A histidine on a loop of uridylate kinase from Thermoplasmata is the landmark of this binding site. The starting minibinder, 75 residues long, surrounds it with side chains and hydrogen bonds to it from the backbone of a strand.

The target sequence is: MKKIVISLGGSILVRGEDDSGYLRALRELLTSFPGEYRFIIITGGGPTAREYIAHGRDLGSDEATLDWIGIAASRLNAWLVISAIGPSCYPRPAEDIEEALSASSSFRFVVGGGTHPGHTTDTVSALIAERWKASAFLNLTAVPGAFTDDPTVNEEATRIDRMTSSRLLKLVSGTDKGAGSHSVMDPLAANILHRARLPTYILHGRDLGSVASCMRGEPFQGTVIEPDGG

The starting binder is: GREYNLYSEEDVAEIFEILQAAIEEEFPGAEVLGFYLQDDDRLYAYFEDADGQLWVAITDFNNLDNPQLFTVPLN

Co-folded model of the target and the binder:
């Protein structure tokens, strides 16, 4: 059994252009793999969360309420993935880790969003992967890996093709002189993946060719995080 | 407020100093361990208090001149 946890960035699945076409292509890709491949997918909030959080902030909401708004948006995005996958998917967004793990025994696909304030969807995904004893953790984000500089404004930015999980943790925690990618992965998620010795892959979520290659253990455009916990 | 480049060691160090000062005001002796920026908007700062308890502080990345923190314990 191959257990794959996917942290799917909200800006990947809802960006305002051909979003349902992307979700159909994602479904076709994931379902093309053998039935022994099982998936838990956690969706982020993306642009939907940003828009509603901005309104909530303007109306005077506190940060706890803003986190709940982000959670709600992430679950709305989870509904879109559930709709795309269809009957082989658990028919509602899992609302906590225990629900996701329980549903995974009966459904090939389980989708969820955030759980409660203070936890990013990367952290939720990492906790699930640890508890589920996943074979791999895929972080599908808006950039094709971890970079030495911002690749959206610096054409000379270099992708880091491979690093250890201890190196990633130092980089995201700000304890190393290397350029910090403090928006690549939150330090709590990185810590969980490190202690659980989970093979981790960071890649652009719209590059479905790389997603397929990554799942097959083939070369792809992205960053490989090799576990070295303990 | 100013704009920060998270790939700049100087800017990252400045963010750490701001977070450390703000968190220590409520949690004397706390140590900031790292932070994460979500969606260019929400800044999650992970810290350890004087008793060794782990926490997350959440604040508006776009208002670091006067940070308002929401803190949640990590268990």
């Amino acid at each position: 059994m191959k257990k794959i946890v996917i942290s799917l960035g909200g800006s990947i699945l809802v960006r305002g252009e051909d979003d349902s076409g992307y979700l159909r292509a994602l479904r076709e890709l994931l379902t093309s793999f053998p039935g022994e491949y099982r998936f838990i997918i956690i969706t982020g909030g993306g642009p939907t969360a940003r828009e509603y959080i901005a309104h909530g902030r303007d109306l005077g909401s506190d940060e706890a309420t803003l986190d709940w708004i982000g959670i709600a948006a992430s679950r709305l995005n989870a509904w879109l993935v559930i709709s795309a996958i269809g009957p082989s998917c658990y028919p509602r967004p899992a609302e906590d880790i225990e629900e996701a793990l329980s549903a995974s025994s009966s459904f090939r696909f389980v989708v969820g969003g955030g759980t409660h304030p203070g936890h990013t969807t990367d952290t939720v995904s990492a906790l699930i992967a640890e508890r589920w004893k996943a074979s791999a953790f895929l972080n599908l984000t808006a950039v094709p890996g971890a970079f030495t500089d911002d690749p959206t404004v610096n054409e000379e930015a270099t992708r880091i093709d491979r690093m250890t999980s201890s190196r990633l943790l130092k980089l995201v925690s700000g304890t190393d002189k290397g350029a910090g990618s403090h928006s690549v992965m939150d330090p709590l998620a990185a810590n969980i993946l490190h202690r659980a010795r989970l093979p981790t892959y960071i890649l652009h979520g719209r590059d479905l060719g790389s997603v397929a290659s990554c799942m097959r253990g083939e070369p792809f455009q992205g960053t490989v995080i090799e576990p070295d916990g303990g | 407020g100013r704009e920060y480049n998270l790939y700049s060691e100087e800017d990252v160090a400045e963010i750490f100093e701001i977070l450390q000062a703000a968190i220590e005001e409520e949690f004397p002796g706390a140590e900031v361990l790292g932070f994460y920026l979500q969606d260019d908007d929400r800044l999650y700062a992970y810290f350890e208090d004087a008793d060794g308890q782990l926490w997350v502080a959440i604040t508006d990345f776009n208002n670091l001149d006067n940070p308002q923190l929401f803190t949640v314990p990590l268990n």

That histidine is the target's H182, met by binder residues L6, V12, F16, F35 and L37. Elsewhere the target presents charged helical residues, including R50, R57, E63 and D67. Every structure and outcome here is a model's prediction, and none comes from a laboratory measurement. All mutations are in the binder, and each mutant is compared with the current lead, which it replaces only by ranking better.

F70Q ranks worse than the starting design. On the binder's fourth strand, glutamine lies against target E63 and A64 just as phenylalanine does, which suggests that a flexible polar side chain covers this patch less well than a flat, hydrophobic ring.

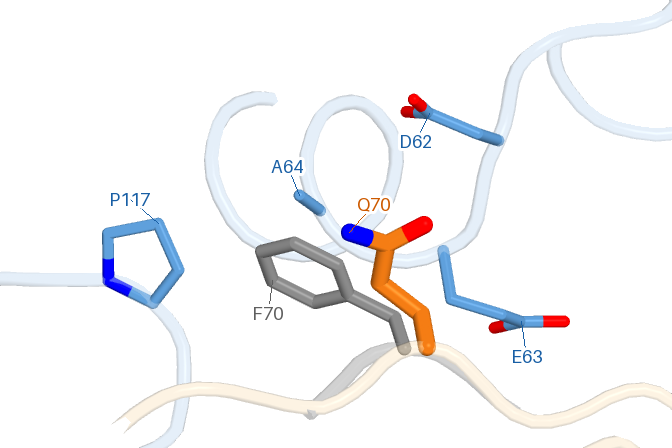
F70Q beside target E63, A64 and P117, with the old side chain in gray, the new one in orange and the target's residues in blue. Throughout, dashed lines are the polar contacts of just the one model drawn; the discussion ignores those that don't recur across predictions.

D41E makes little difference. Either acid on the second strand forms a salt bridge with target R57, so the pairing seems to tolerate an extra methylene.

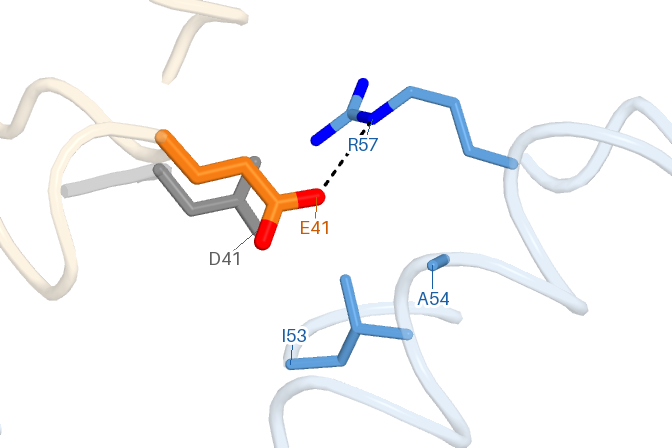
D41E with target I53, A54 and R57.

D39H is computed to be neutral. This loop residue gives up its salt bridge to target R50 and instead rests against G45, A49, R50 and I53. Binder D40 takes over the bridge, while binder L37 loses its backbone hydrogen bond to target H182. The gains and losses may cancel.

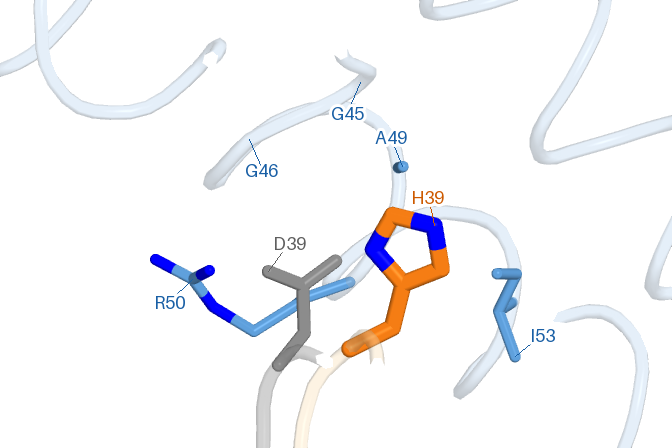
D39H among target G45, A49, R50 and I53.

With L6M, the ranking holds steady. Methionine keeps this loop's contact with target H182 and adds D149, but the binder shifts position: its Y4 meets target V143, D150 and P151 as its Y7 leaves target T148, D149 and D150.

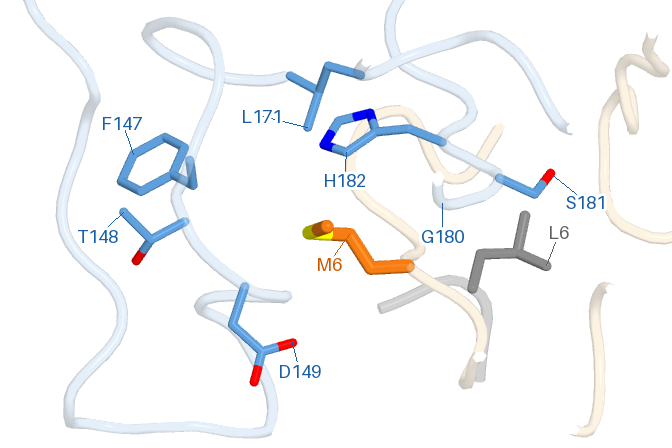
L6M near target D149, S181 and H182.

R42I is computed to be unfavorable. From the second strand, arginine forms salt bridges with target E63 and D67 and hydrogen bonds to the E63 backbone. Isoleucine only grazes target I53, R57 and D67. Losing those polar partners probably costs more than is saved by removing a positive charge near R57.

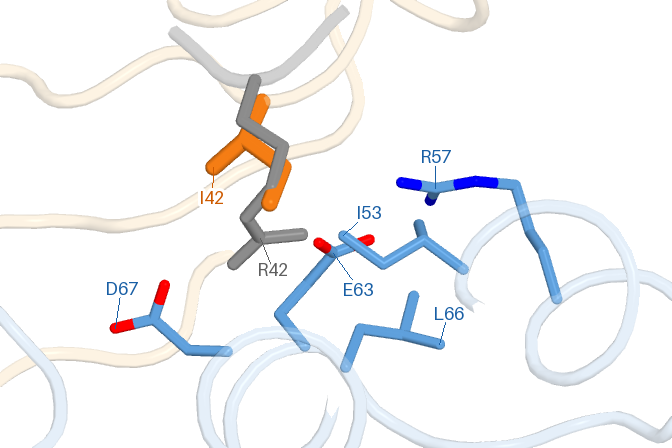
R42I with target I53, R57, E63 and D67.

Y46F ranks about level with the current lead. The second-strand ring still sits against target D186, P187 and L188, but no longer has a hydroxyl to bond with D186. That hydrogen bond appears dispensable.

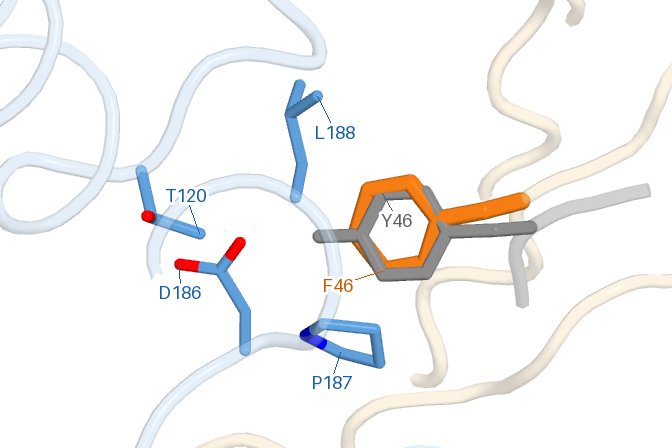
Y46F beside target D186, P187 and L188.

Y7W ranks better and becomes the current lead. Tyrosine in this binder loop touches target T148, D149, D150 and A179. Tryptophan lies along D149, D150 and P151 and hydrogen bonds to D150, while binder Y44 gains contact with target D67 and G118. An indole, with its broad face and NH donor, plausibly suits an acidic, proline-containing loop, though the gain could also come from removing tyrosine.

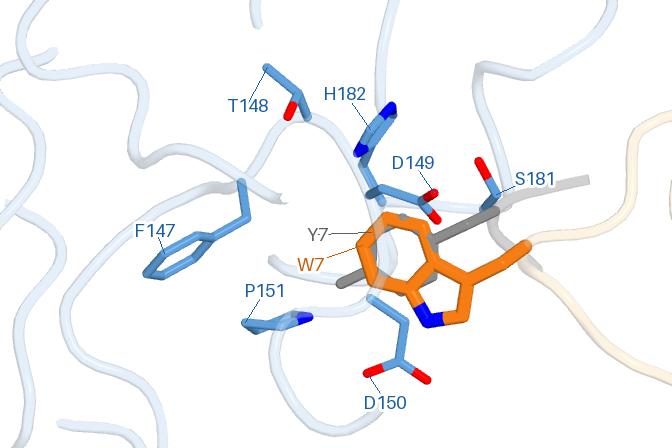
Y7W alongside target T148, D149, D150 and P151.

W7S leaves the ranking essentially unchanged, so W7 stays. Serine loses the hydrogen bond to target D150 and merely brushes D149, A179 and G180, while contacts around target E63 rearrange. Since so small a residue keeps pace, tryptophan's own contacts cannot fully explain its advantage over tyrosine.

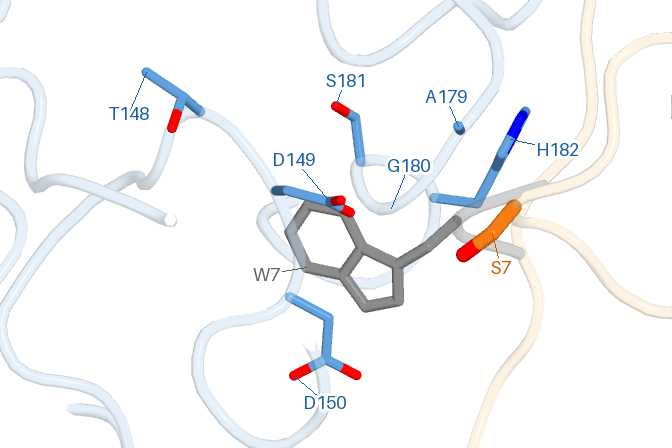
W7S with target D149, D150, A179 and G180.

G34E comes out even with the current lead. Glycine on the first strand hardly reaches target S173, whereas glutamate contacts both S173 and P187. Losses elsewhere, including the salt bridge from binder D39 to target R50, may offset the added packing.

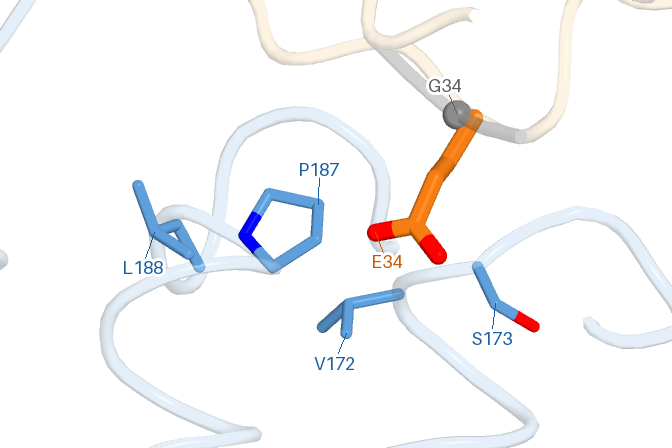
G34E near target V172, S173, P187 and L188.

Y44F is computed to be favorable and is carried forward. This second-strand ring keeps its contact with target T120 but loses those with G118 and D67, including a hydrogen bond to the acid. Meanwhile binder I58 reaches target D67, and binder F70 reaches target P117. The ring's own contacts do not explain the gain, which may come from this resettling.

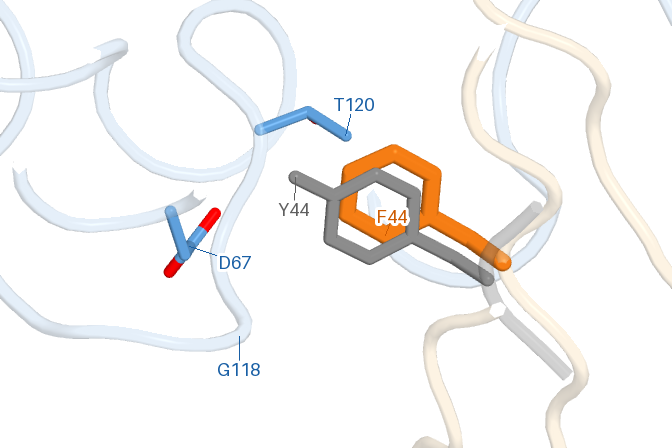
Y44F with target D67, G118 and T120.

The F70L mutant ranks worse. Leucine still meets target E63 and A64 but misses P117, and binder I58 comes away from target D67. Hydrophobicity alone is apparently not enough here.

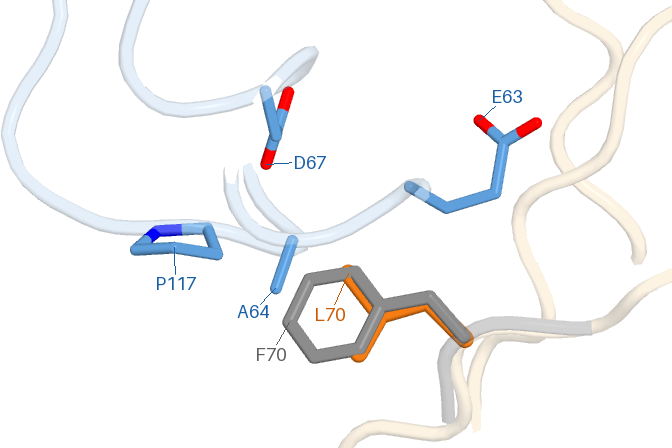
F70L beside target E63, A64, D67 and P117.

G34S ranks better, joining W7 and F44 in the current lead. Where glycine offers only a glancing contact with target S173, serine fits against S173 and P187, and binder Y36 also gains contact with that proline. Glutamate reaches the same target residues without benefit, so a small, uncharged side chain may fit best, although the two are tested in different backgrounds.

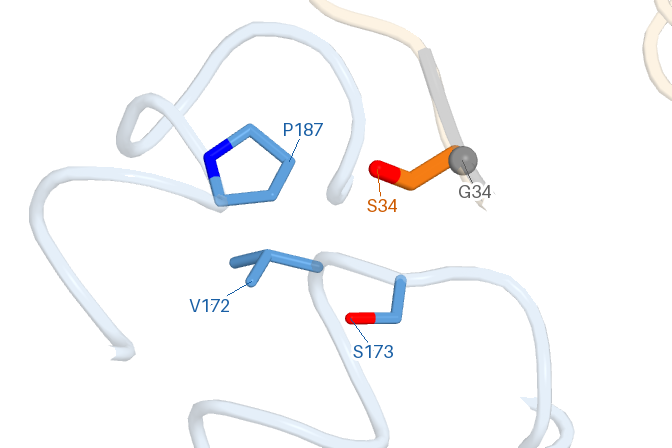
G34S near target V172, S173 and P187.

F70V is computed to be unfavorable. Phenylalanine now spans target E63, A64, D67 and P117, while the short, branched valine reaches only E63 and A64. Together with glutamine and leucine, this points to a need for the ring's breadth.

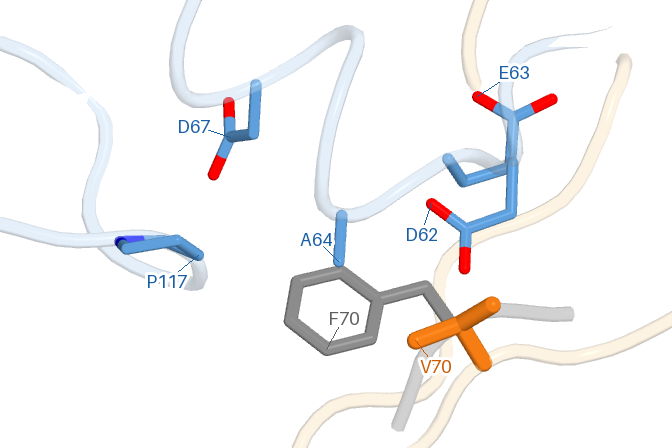
F70V with target E63, A64, D67 and P117.

T59H ranks far worse. Both side chains on the third strand scarcely touch target E63. Binder F70 loses contact with target D67 and binder R42 changes its contacts, but none of this explains so large a drop. One possibility is that histidine disturbs the binder's own sheet, a setting that suits a beta-branched threonine.

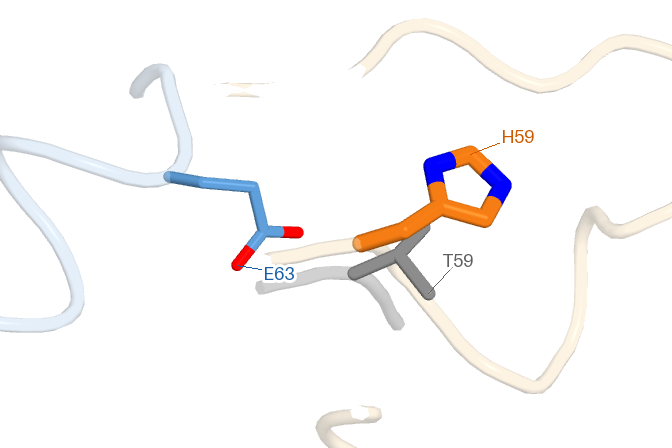
T59H and target E63.

Q38E has no appreciable effect on the ranking. Amide and acid alike only skim target T120 from the first strand, leaving the new charge without an obvious partner.

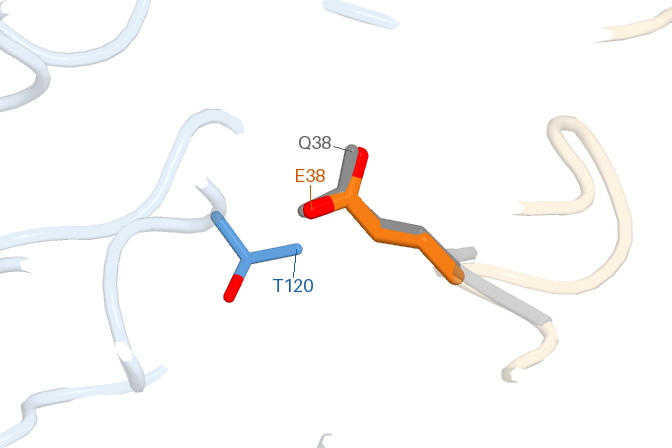
Q38E and target T120.

V56A is computed to be neutral. Valine on the third strand rests on target G118, which alanine hardly reaches, so that contact seems to contribute little.

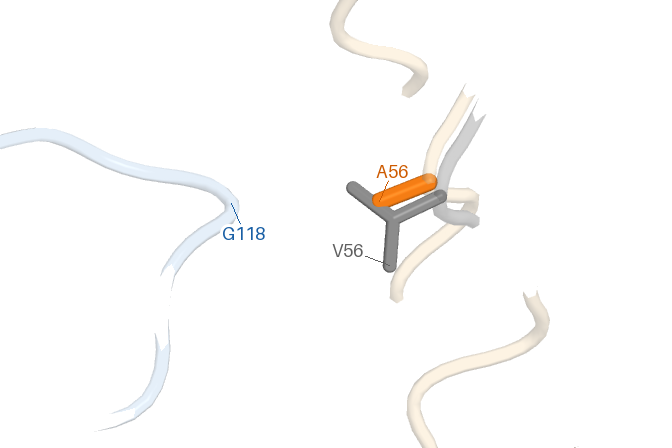
V56A and target G118.

Restoring tyrosine with F44Y ranks about the same, and F44 stays. The ring remains on target T120 and the hydrogen bond to target D67 returns, while binder F70 loses its contact with that acid. Phenylalanine's earlier advantage may therefore depend on the background, which now includes binder S34.

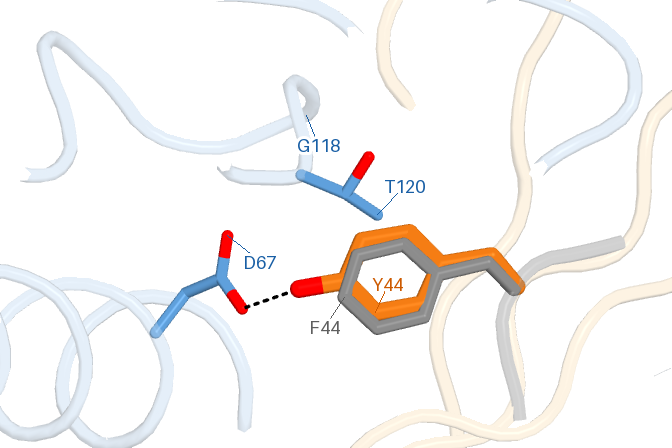
F44Y beside target D67, G118 and T120.

D39E is computed to be favorable and is kept. In the current lead, this loop aspartate makes only faint contact with target G46 and R50. Glutamate hydrogen bonds to the backbones of target S11 and G46 and to the S11 side chain, and its own backbone bonds to target R50. Binder D40 also settles against target A49, R50 and I53, though binder D41 loses its salt bridge to target R57. The extra methylene probably brings the carboxylate within reach of donors that aspartate misses and histidine does not engage.

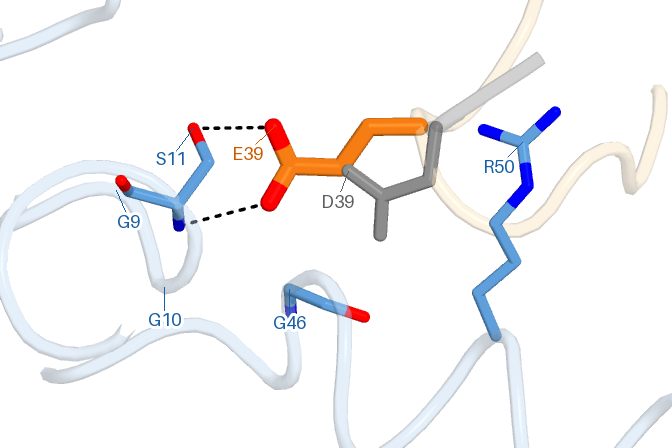
D39E among target G10, S11, G46 and R50.

The best design combines Y7W+G34S+D39E+Y44F. It ranks far better than the start, and its interface is predicted with confidence.

Its sequence is: GREYNLWSEEDVAEIFEILQAAIEEEFPGAEVLSFYLQEDDRLFAYFEDADGQLWVAITDFNNLDNPQLFTVPLN

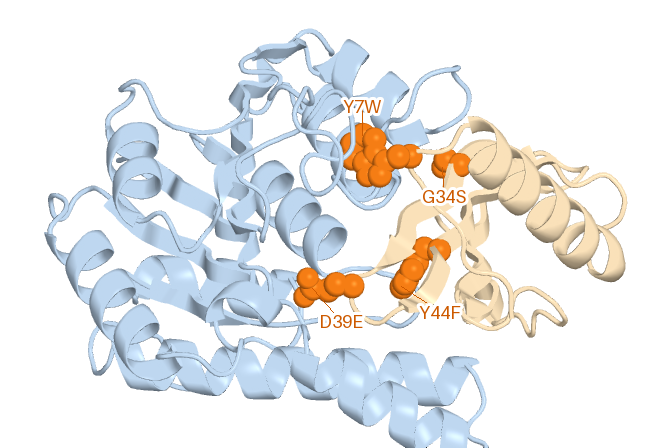
The final complex, with the target in pale blue, the binder in pale orange and the side chains that differ from the start as orange spheres.

The predictions favor a binder that holds the target's H182 with hydrophobic side chains and strand backbone, supplied here by V12, F16, F35 and L37, while Y36 covers the adjoining stretch of target. Those binder positions are never mutated, so their roles rest on modelled contacts alone. The clearest tested preferences are phenylalanine at binder position 70, spread across target E63, A64, D67 and P117, and arginine at binder position 42, facing the same acidic helix.

They also favor a long acid at binder position 39 to reach target S11 and G46, and a small serine at position 34 against target S173 and P187. The binder's rings at 44 and 46 can do without their hydroxyls, and at position 7 tryptophan is preferred to tyrosine, although serine does about as well as tryptophan. The changes to avoid in the binder are a smaller, nonaromatic residue at 70, a short hydrophobic one at 42 and, above all, histidine in place of T59.